Designing a minibinder for Xanthomonas VirK

The target is the VirK protein of Xanthomonas: MKHAHYRAIAFVMLSHIAVAADARDTLSALASATPLQATYADETPRGLSQVVLGRQRIVFGNANVELVTRYQGTLKTHPRADEDFFSNTMDGADLYSVTNRNDEGFRKLGSSHIRSVALLRETDAQGAASLVLCLSDYEDLNHYFYKDRTFTTCTRFSLGKGALALPHEPGASVR

The starting minibinder is: MTKEEFNKVMDDFKEYAIEVTGEPLSAYDAFSIREEASKREKFKKLTPEELLEKIKESFLKYIKR

Backbone model:
């Protein structure tokens, strides 16, 4: 009897570890040694135009700047359906805090006070997948201020085919 | 249009969105509008006044969905 309970406990612990290893957040799902290139590289500041994603870090290769990240939560997603300014589908959106400091390096990205990153997975009307990476001085990117005191910059990166397909049930509820 | 004119259109729309919804635009909505307005040829050739009206029209449909 006690051996069965230990096996059940071990399975539950392994299930929780597998869920963490199965990671639902965007960095864990897209972590790769392969750099991503900005979709509009000619219109993107060079320091922001290439990234390598790790599970707990983002490296801007052209600026030689690393952000150490900690997952904070998932932002609300919703389909977009018009032909003009809201034509992309948001397939997932995650918020991360930036836990390291690098005043000179972060200034190369646009602000020495970068505190957060949002990663938004998108599909355009033609089915092409992209990642939108937003840097901000504030931790809450859902409340965006246009005044001089707020830094927010977003860059779109091209993803390969199938890059938005998560290992299991992408977009599933908390379950 | 000039970069200054484009930025004014974006700023004017942000104020309009607050007036209509009572809330500031999210950073993502602002980015989406700016990205589409700057990259798509059908929008790049509009006057500032035409662009602003197009953005308002699209936004009103968006918030009613």
């Amino acid at each position: 009897m006690k051996h069965a309970h230990y096996r059940a406990i071990a399975f539950v612990m392994l299930s929780h570890i597998a869920v963490a290893a199965d990671a639902r957040d965007t960095l864990s799902a897209l972590a790769s040694a392969t750099p991503l290139q900005a979709t509009y590289a000619d219109e993107t500041p060079r320091g922001l135009s290439q990234v390598v994603l790790g599970r707990q870090r983002i490296v801007f290769g052209n600026a030689n700047v690393e952000l150490v990240t900690r997952y904070q939560g998932t932002l609300k997603t919703h389909p977009r359906a018009d032909e003009d300014f809201f034509s992309n589908t948001m397939d997932g959106a995650d918020l991360y805090s930036v836990t390291n400091r690098n005043d000179e390096g972060f200034r190369k990205l646009g602000s020495s006070h970068i505190r957060s990153v949002a990663l938004l997975r998108e599909t355009d009307a033609q089915g092409a997948a992209s990642l939108v990476l937003c840097l901000s001085d504030y931790e809450d990117l859902n409340h965006y201020f246009y005044k001089d005191r707020t830094f927010t910059t977003c860059t779109r990166f091209s993803l390969g085919k199938g890059a938005l397909a998560l290992p299991h049930e992408p977009g599933a509820s908390v379950r | 249009m000039t970069k200054e004119e484009f930025n004014k259109v974006m700023d004017d729309f942000k104020e309009y969105a607050i007036e209509v919804t009572g809330e500031p635009l999210s950073a993502y909505d602002a980015f989406s509008i700016r990205e589409e307005a700057s990259k798509r040829e059908k929008f790049k050739k509009l006057t500032p006044e035409e662009l602003l009206e197009k953005i308002k029209e699209s936004f009103l449909k968006y918030i009613k969905r």

All structures and binding effects described here are computed, and none is measured.

The first variant makes the substitution Y62→W in binder helix 4, and its predicted affinity trails that of the starting design, our incumbent. Tryptophan keeps tyrosine's contacts with target H78 and F86 and adds A81. Elsewhere, though, binder S32 and R40 lose hydrogen bonds to the target backbone and D29 leaves target F86. The larger ring may disturb the fit nearby.

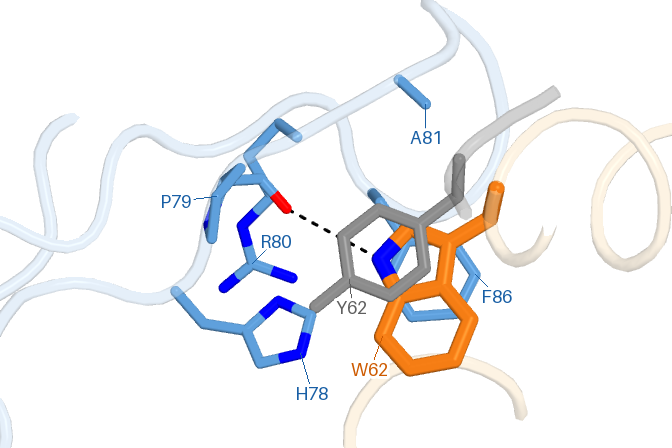
Y62→W near target H78, A81 and F86, with the old side chain gray, the new one orange and target residues blue. In every panel, a dashed line is a polar contact in that particular model; the text goes by what most predictions agree on, which may be fewer bonds.

Swapped into the incumbent, K54→I in helix 4 severely impairs predicted binding. Lysine lies against target F85, whereas the variant has no reliable bound structure. A long, flexible chain may cover that ring better than a short, branched one.

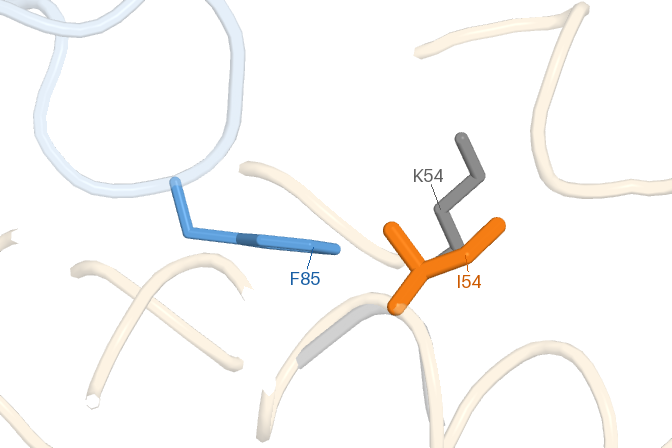
K54→I beside target F85, overlaid on the incumbent's pose.

For L25→S, in a binder loop, the model estimates a steep drop in binding and settles on no placement. Leucine only grazes target Y144, so lost contact explains little. It may instead support the loop leading into helix 2.

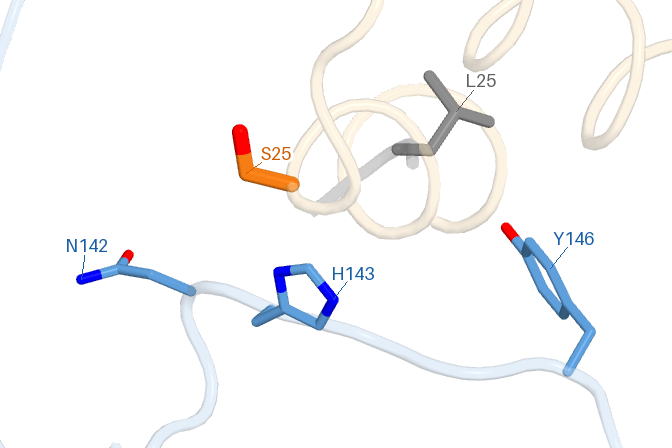
L25→S near target N142, H143 and Y146, overlaid on the incumbent's pose.

With D29→P, computed binding comes out far weaker than the incumbent's. Aspartate rests on target F86 from helix 2, and the proline variant docks uncertainly. Proline lacks a backbone NH and restricts the chain, so it could distort this helix.

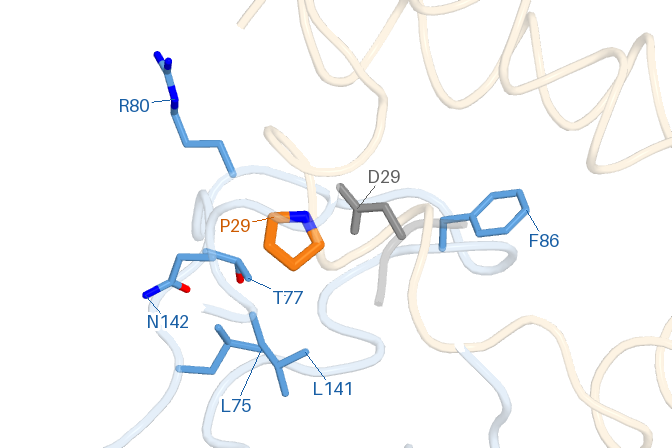
D29→P with target T77, R80 and F86.

The pair E36→A and R40→N is predicted to be favorable, giving a new incumbent. In helix 2, alanine keeps glutamate's contact with target F85. In the following loop, asparagine gives up arginine's hydrogen bonds to the backbone of target E83 and D84. Binder K42 now bonds to the E83 backbone, while S32 gains contact with target F86 and E35 with target R156. Removing a negative charge near an acidic target loop may help, but we cannot divide the credit.

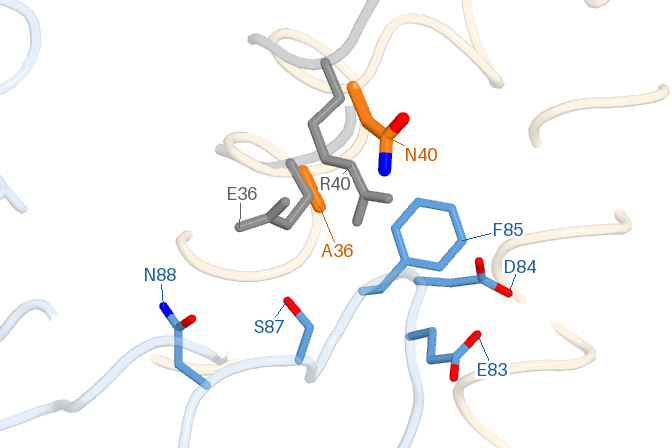
E36→A and R40→N beside target E83, D84 and F85.

The predicted affinity conferred by F13→L with Y28→Q falls far below the incumbent's, and no dependable complex emerges. F13, in helix 1, has no lasting target contact. Y28, in helix 2, touches target H78, M90, L120 and E122 and hydrogen-bonds to E122. Glutamine cannot supply that broad aromatic surface, a plausible cause, although F13 may matter to the binder's fold.

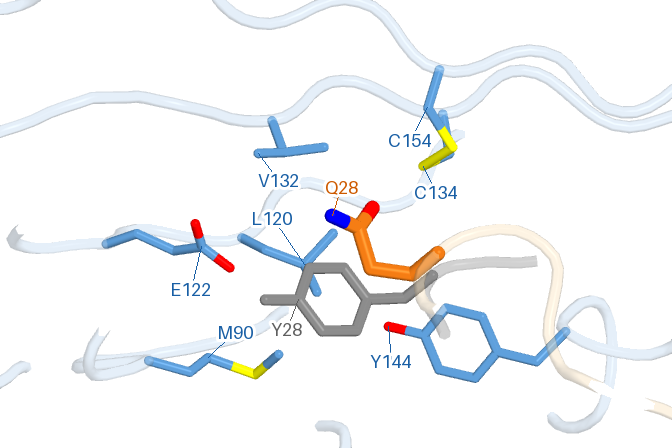
Y28→Q among target M90, L120 and E122, overlaid on the incumbent's pose.

Introducing L25→T greatly impairs modelled binding and leaves the pose unresolved. In this incumbent, leucine just brushes target F145. Threonine and serine are both smaller and polar, so their shared result suggests that the loop needs leucine's hydrophobic bulk.

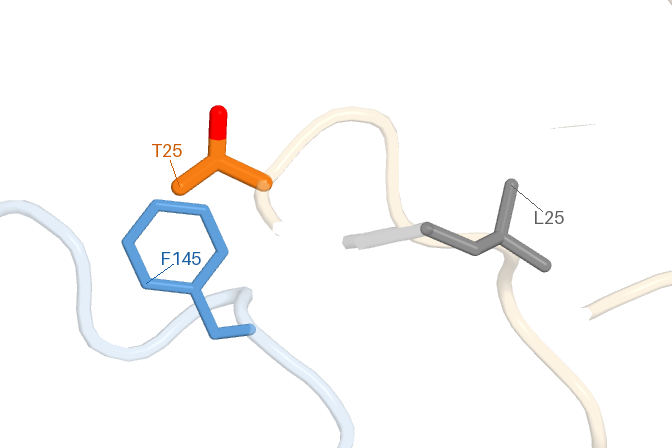
L25→T near target F145, overlaid on the incumbent's pose.

Taking E23→K and Y28→W together, the model estimates diminished binding. Loop residue 23 goes from no persistent contact to grazing target R149. Tryptophan keeps target M90 but trades H78, L120 and the E122 hydrogen bond for neighbors including N88, F151 and C154. The binder shifts, and its S32 loses hold of target F85 and F86. Tyrosine's size and hydroxyl may suit this site better, though the charge reversal could also contribute.

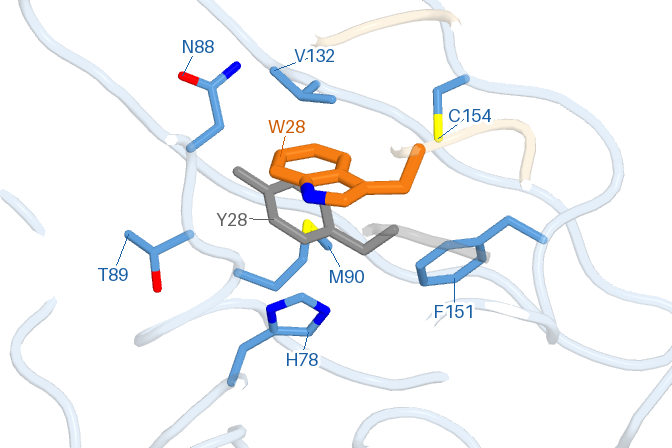
Y28→W among target N88, M90, F151 and C154.

With I55→F and F59→M in helix 4, predicted binding is much weaker. The original residues press on target F85 and F86, respectively, and neither replacement holds a target contact. The binder moves, losing the backbone hydrogen bonds made by its S32 and K42. Together, the substitutions probably spoil the surface that receives the two target rings.

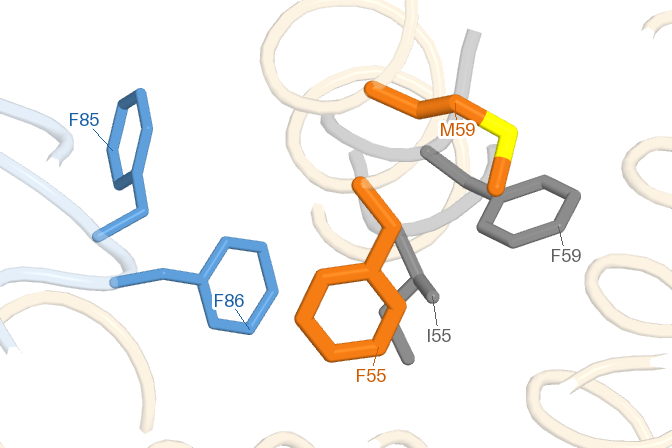
I55→F and F59→M with target F85 and F86.

F31→I in helix 2 is computed to be strongly unfavorable. Phenylalanine spans target V132, C154 and R156, while isoleucine reaches only C154. The pose changes, and binder S32 again loses target F85 and F86. Hydrophobicity alone seems insufficient here without the ring's reach.

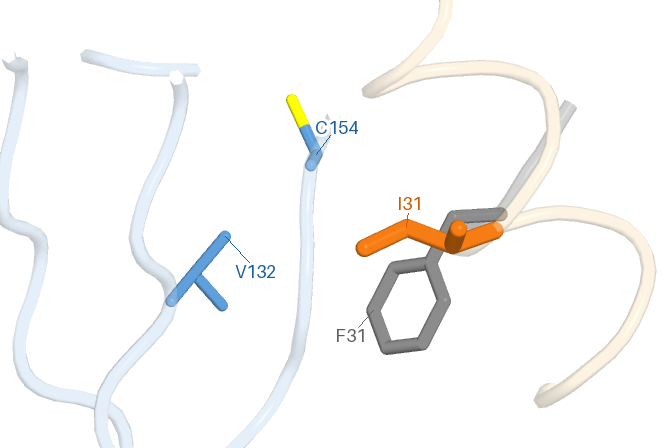
F31→I near target V132 and C154, with the old binder overlaid on the new pose.

The predicted affinity conferred by A30→S, N40→Q and F59→Y exceeds the incumbent's, so all three are carried forward. Position 30 in helix 2 makes no sustained target contact before or after. Glutamine, one carbon longer than asparagine, gains a hydrogen bond to the backbone of target D84, and tyrosine preserves the aromatic contact with target F86. The new bond is an attractive explanation, but no variant isolates it.

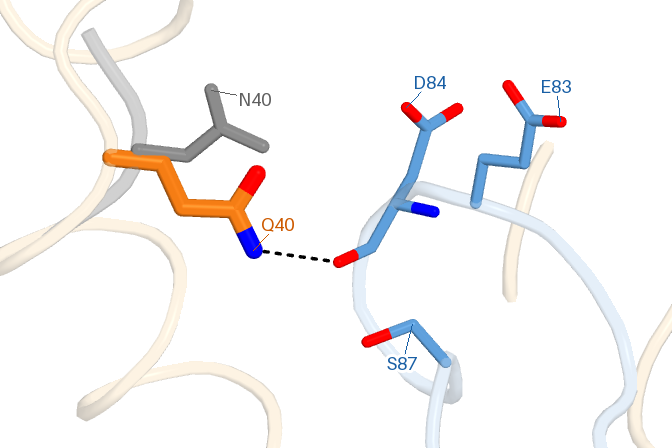
N40→Q beside target E83, D84 and S87.

Swapped into the incumbent, F43→L in helix 3 boosts predicted binding and is kept. Phenylalanine touches target D84 and F85, and leucine only F85. Binder K39 also comes near target R156, another positive charge. These contacts do not explain the gain, though a smaller side chain may fit around F85 more easily.

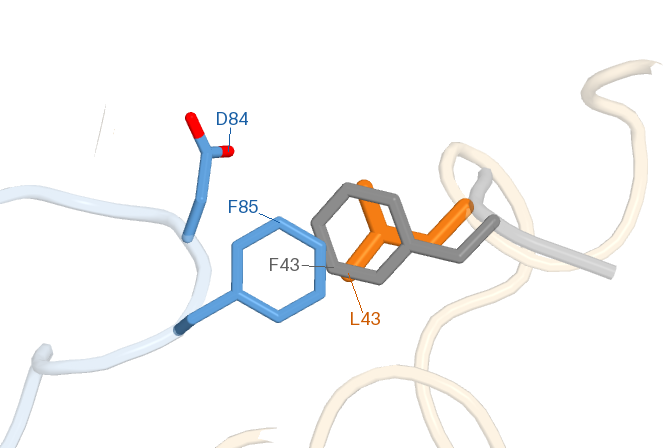
F43→L beside target D84 and F85.

For L25→H with A27→F, the model estimates greatly diminished binding, with no trustworthy pose. L25 now has no regular target contact, while A27 in helix 2 sits against target T152. Phenylalanine could crowd that spot, but a polar residue replacing L25 may be enough, given the earlier results.

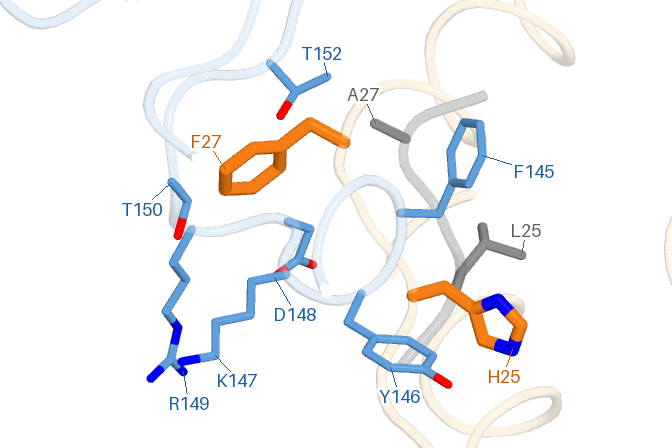
L25→H and A27→F near target F145, Y146 and T152, overlaid on the incumbent's pose.

With F31→L and R34→E in helix 2, expected binding comes out far weaker, and the binder finds no clear placement. F31 now contacts target Y40, V132, C154 and T155, while R34 skims target Y40 and D42. Leucine removes the ring, as isoleucine did, and glutamate might be repelled by D42. Either could be responsible.

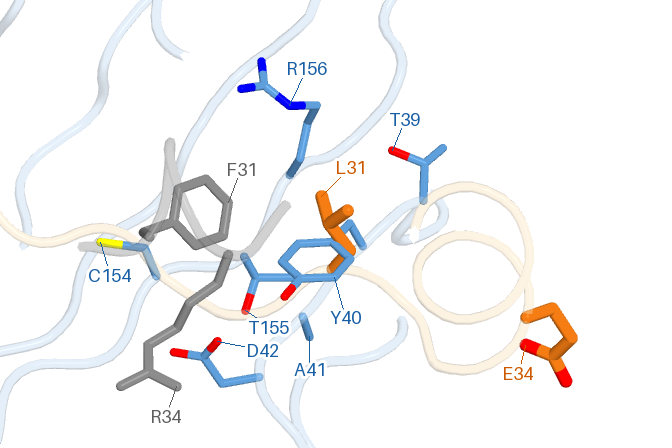
F31→L and R34→E near target Y40, D42 and C154, overlaid on the incumbent's pose.

K39→Y in helix 2 is predicted to be highly unfavorable. Lysine leans on target Y40 near R156, and the tyrosine variant yields no credible complex despite removing that possible repulsion. Perhaps the site accommodates a flexible chain better than a rigid ring.

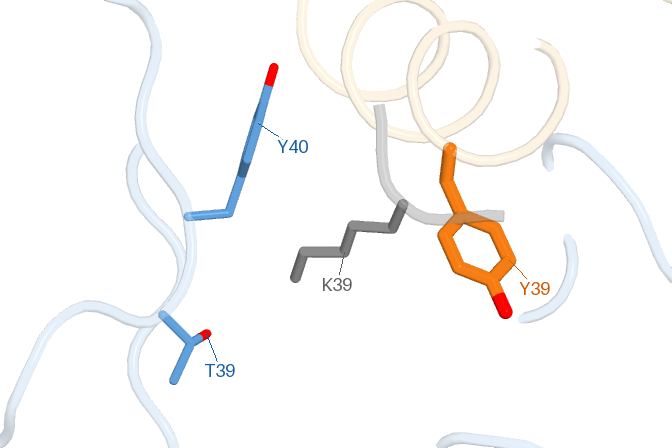
K39→Y beside target T39 and Y40, overlaid on the incumbent's pose.

The computed affinity conferred by K3→I, E23→I and F31→Y lags far behind the incumbent's, and the bound arrangement is uncertain. K3 in helix 1 has no stable target contact, and E23 only brushes target Y146. Tyrosine's hydroxyl may fit poorly where F31 meets target V132 and C154, but the two added isoleucines could also be at fault.

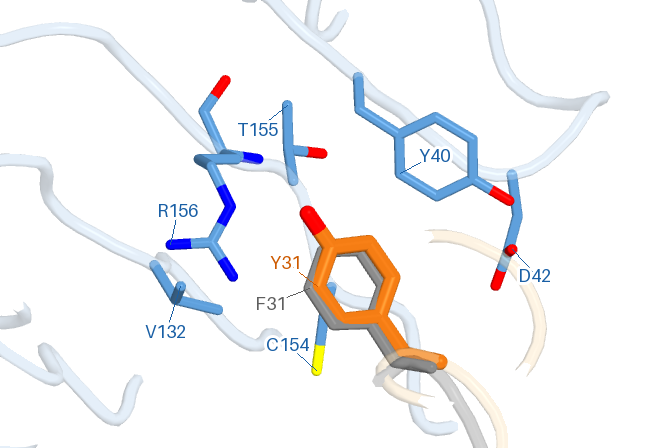
F31→Y among target Y40, V132 and C154, overlaid on the incumbent's pose.

The best design overall carries A30→S, E36→A, R40→Q, F43→L and F59→Y. It has a confidently modelled interface and is predicted to bind far better than the start: MTKEEFNKVMDDFKEYAIEVTGEPLSAYDSFSIREAASKQEKLKKLTPEELLEKIKESYLKYIKR

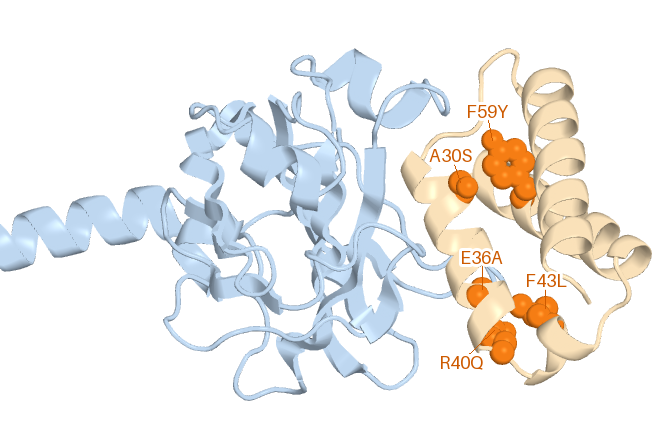
The final complex, with the target pale blue, the binder pale orange and side chains that differ from the start as orange spheres.

The predictions favor a binder that surrounds target F85 and F86 with nonpolar surface. Binder I33, A36, L43, L51, I55 and the long chain of K54 meet F85, while I33 and the aromatic Y59 and Y62 meet F86. Around these rings, they favor polar partners for the target's acidic loop: binder S32, Q40 and K42 hydrogen-bond to its backbone, S58 bonds to target D82, and K42 and K54 form salt bridges with target D84.

On the target's strands, the predictions favor tyrosine at binder position 28, covering target M90 and L120 and bonding to E122, and phenylalanine at 31, against target V132 and C154. Binder E35 supplies a negative charge for target R156. The predictions also favor keeping leucine at 25, despite its minimal contact, and lysine at 39 and 54. They argue against proline at 29, tryptophan at 62, polar residues at 25 and loss of the ring at 31. Cautions about replacing A27, Y28, I55 or Y59 are less certain, since those positions changed only alongside others.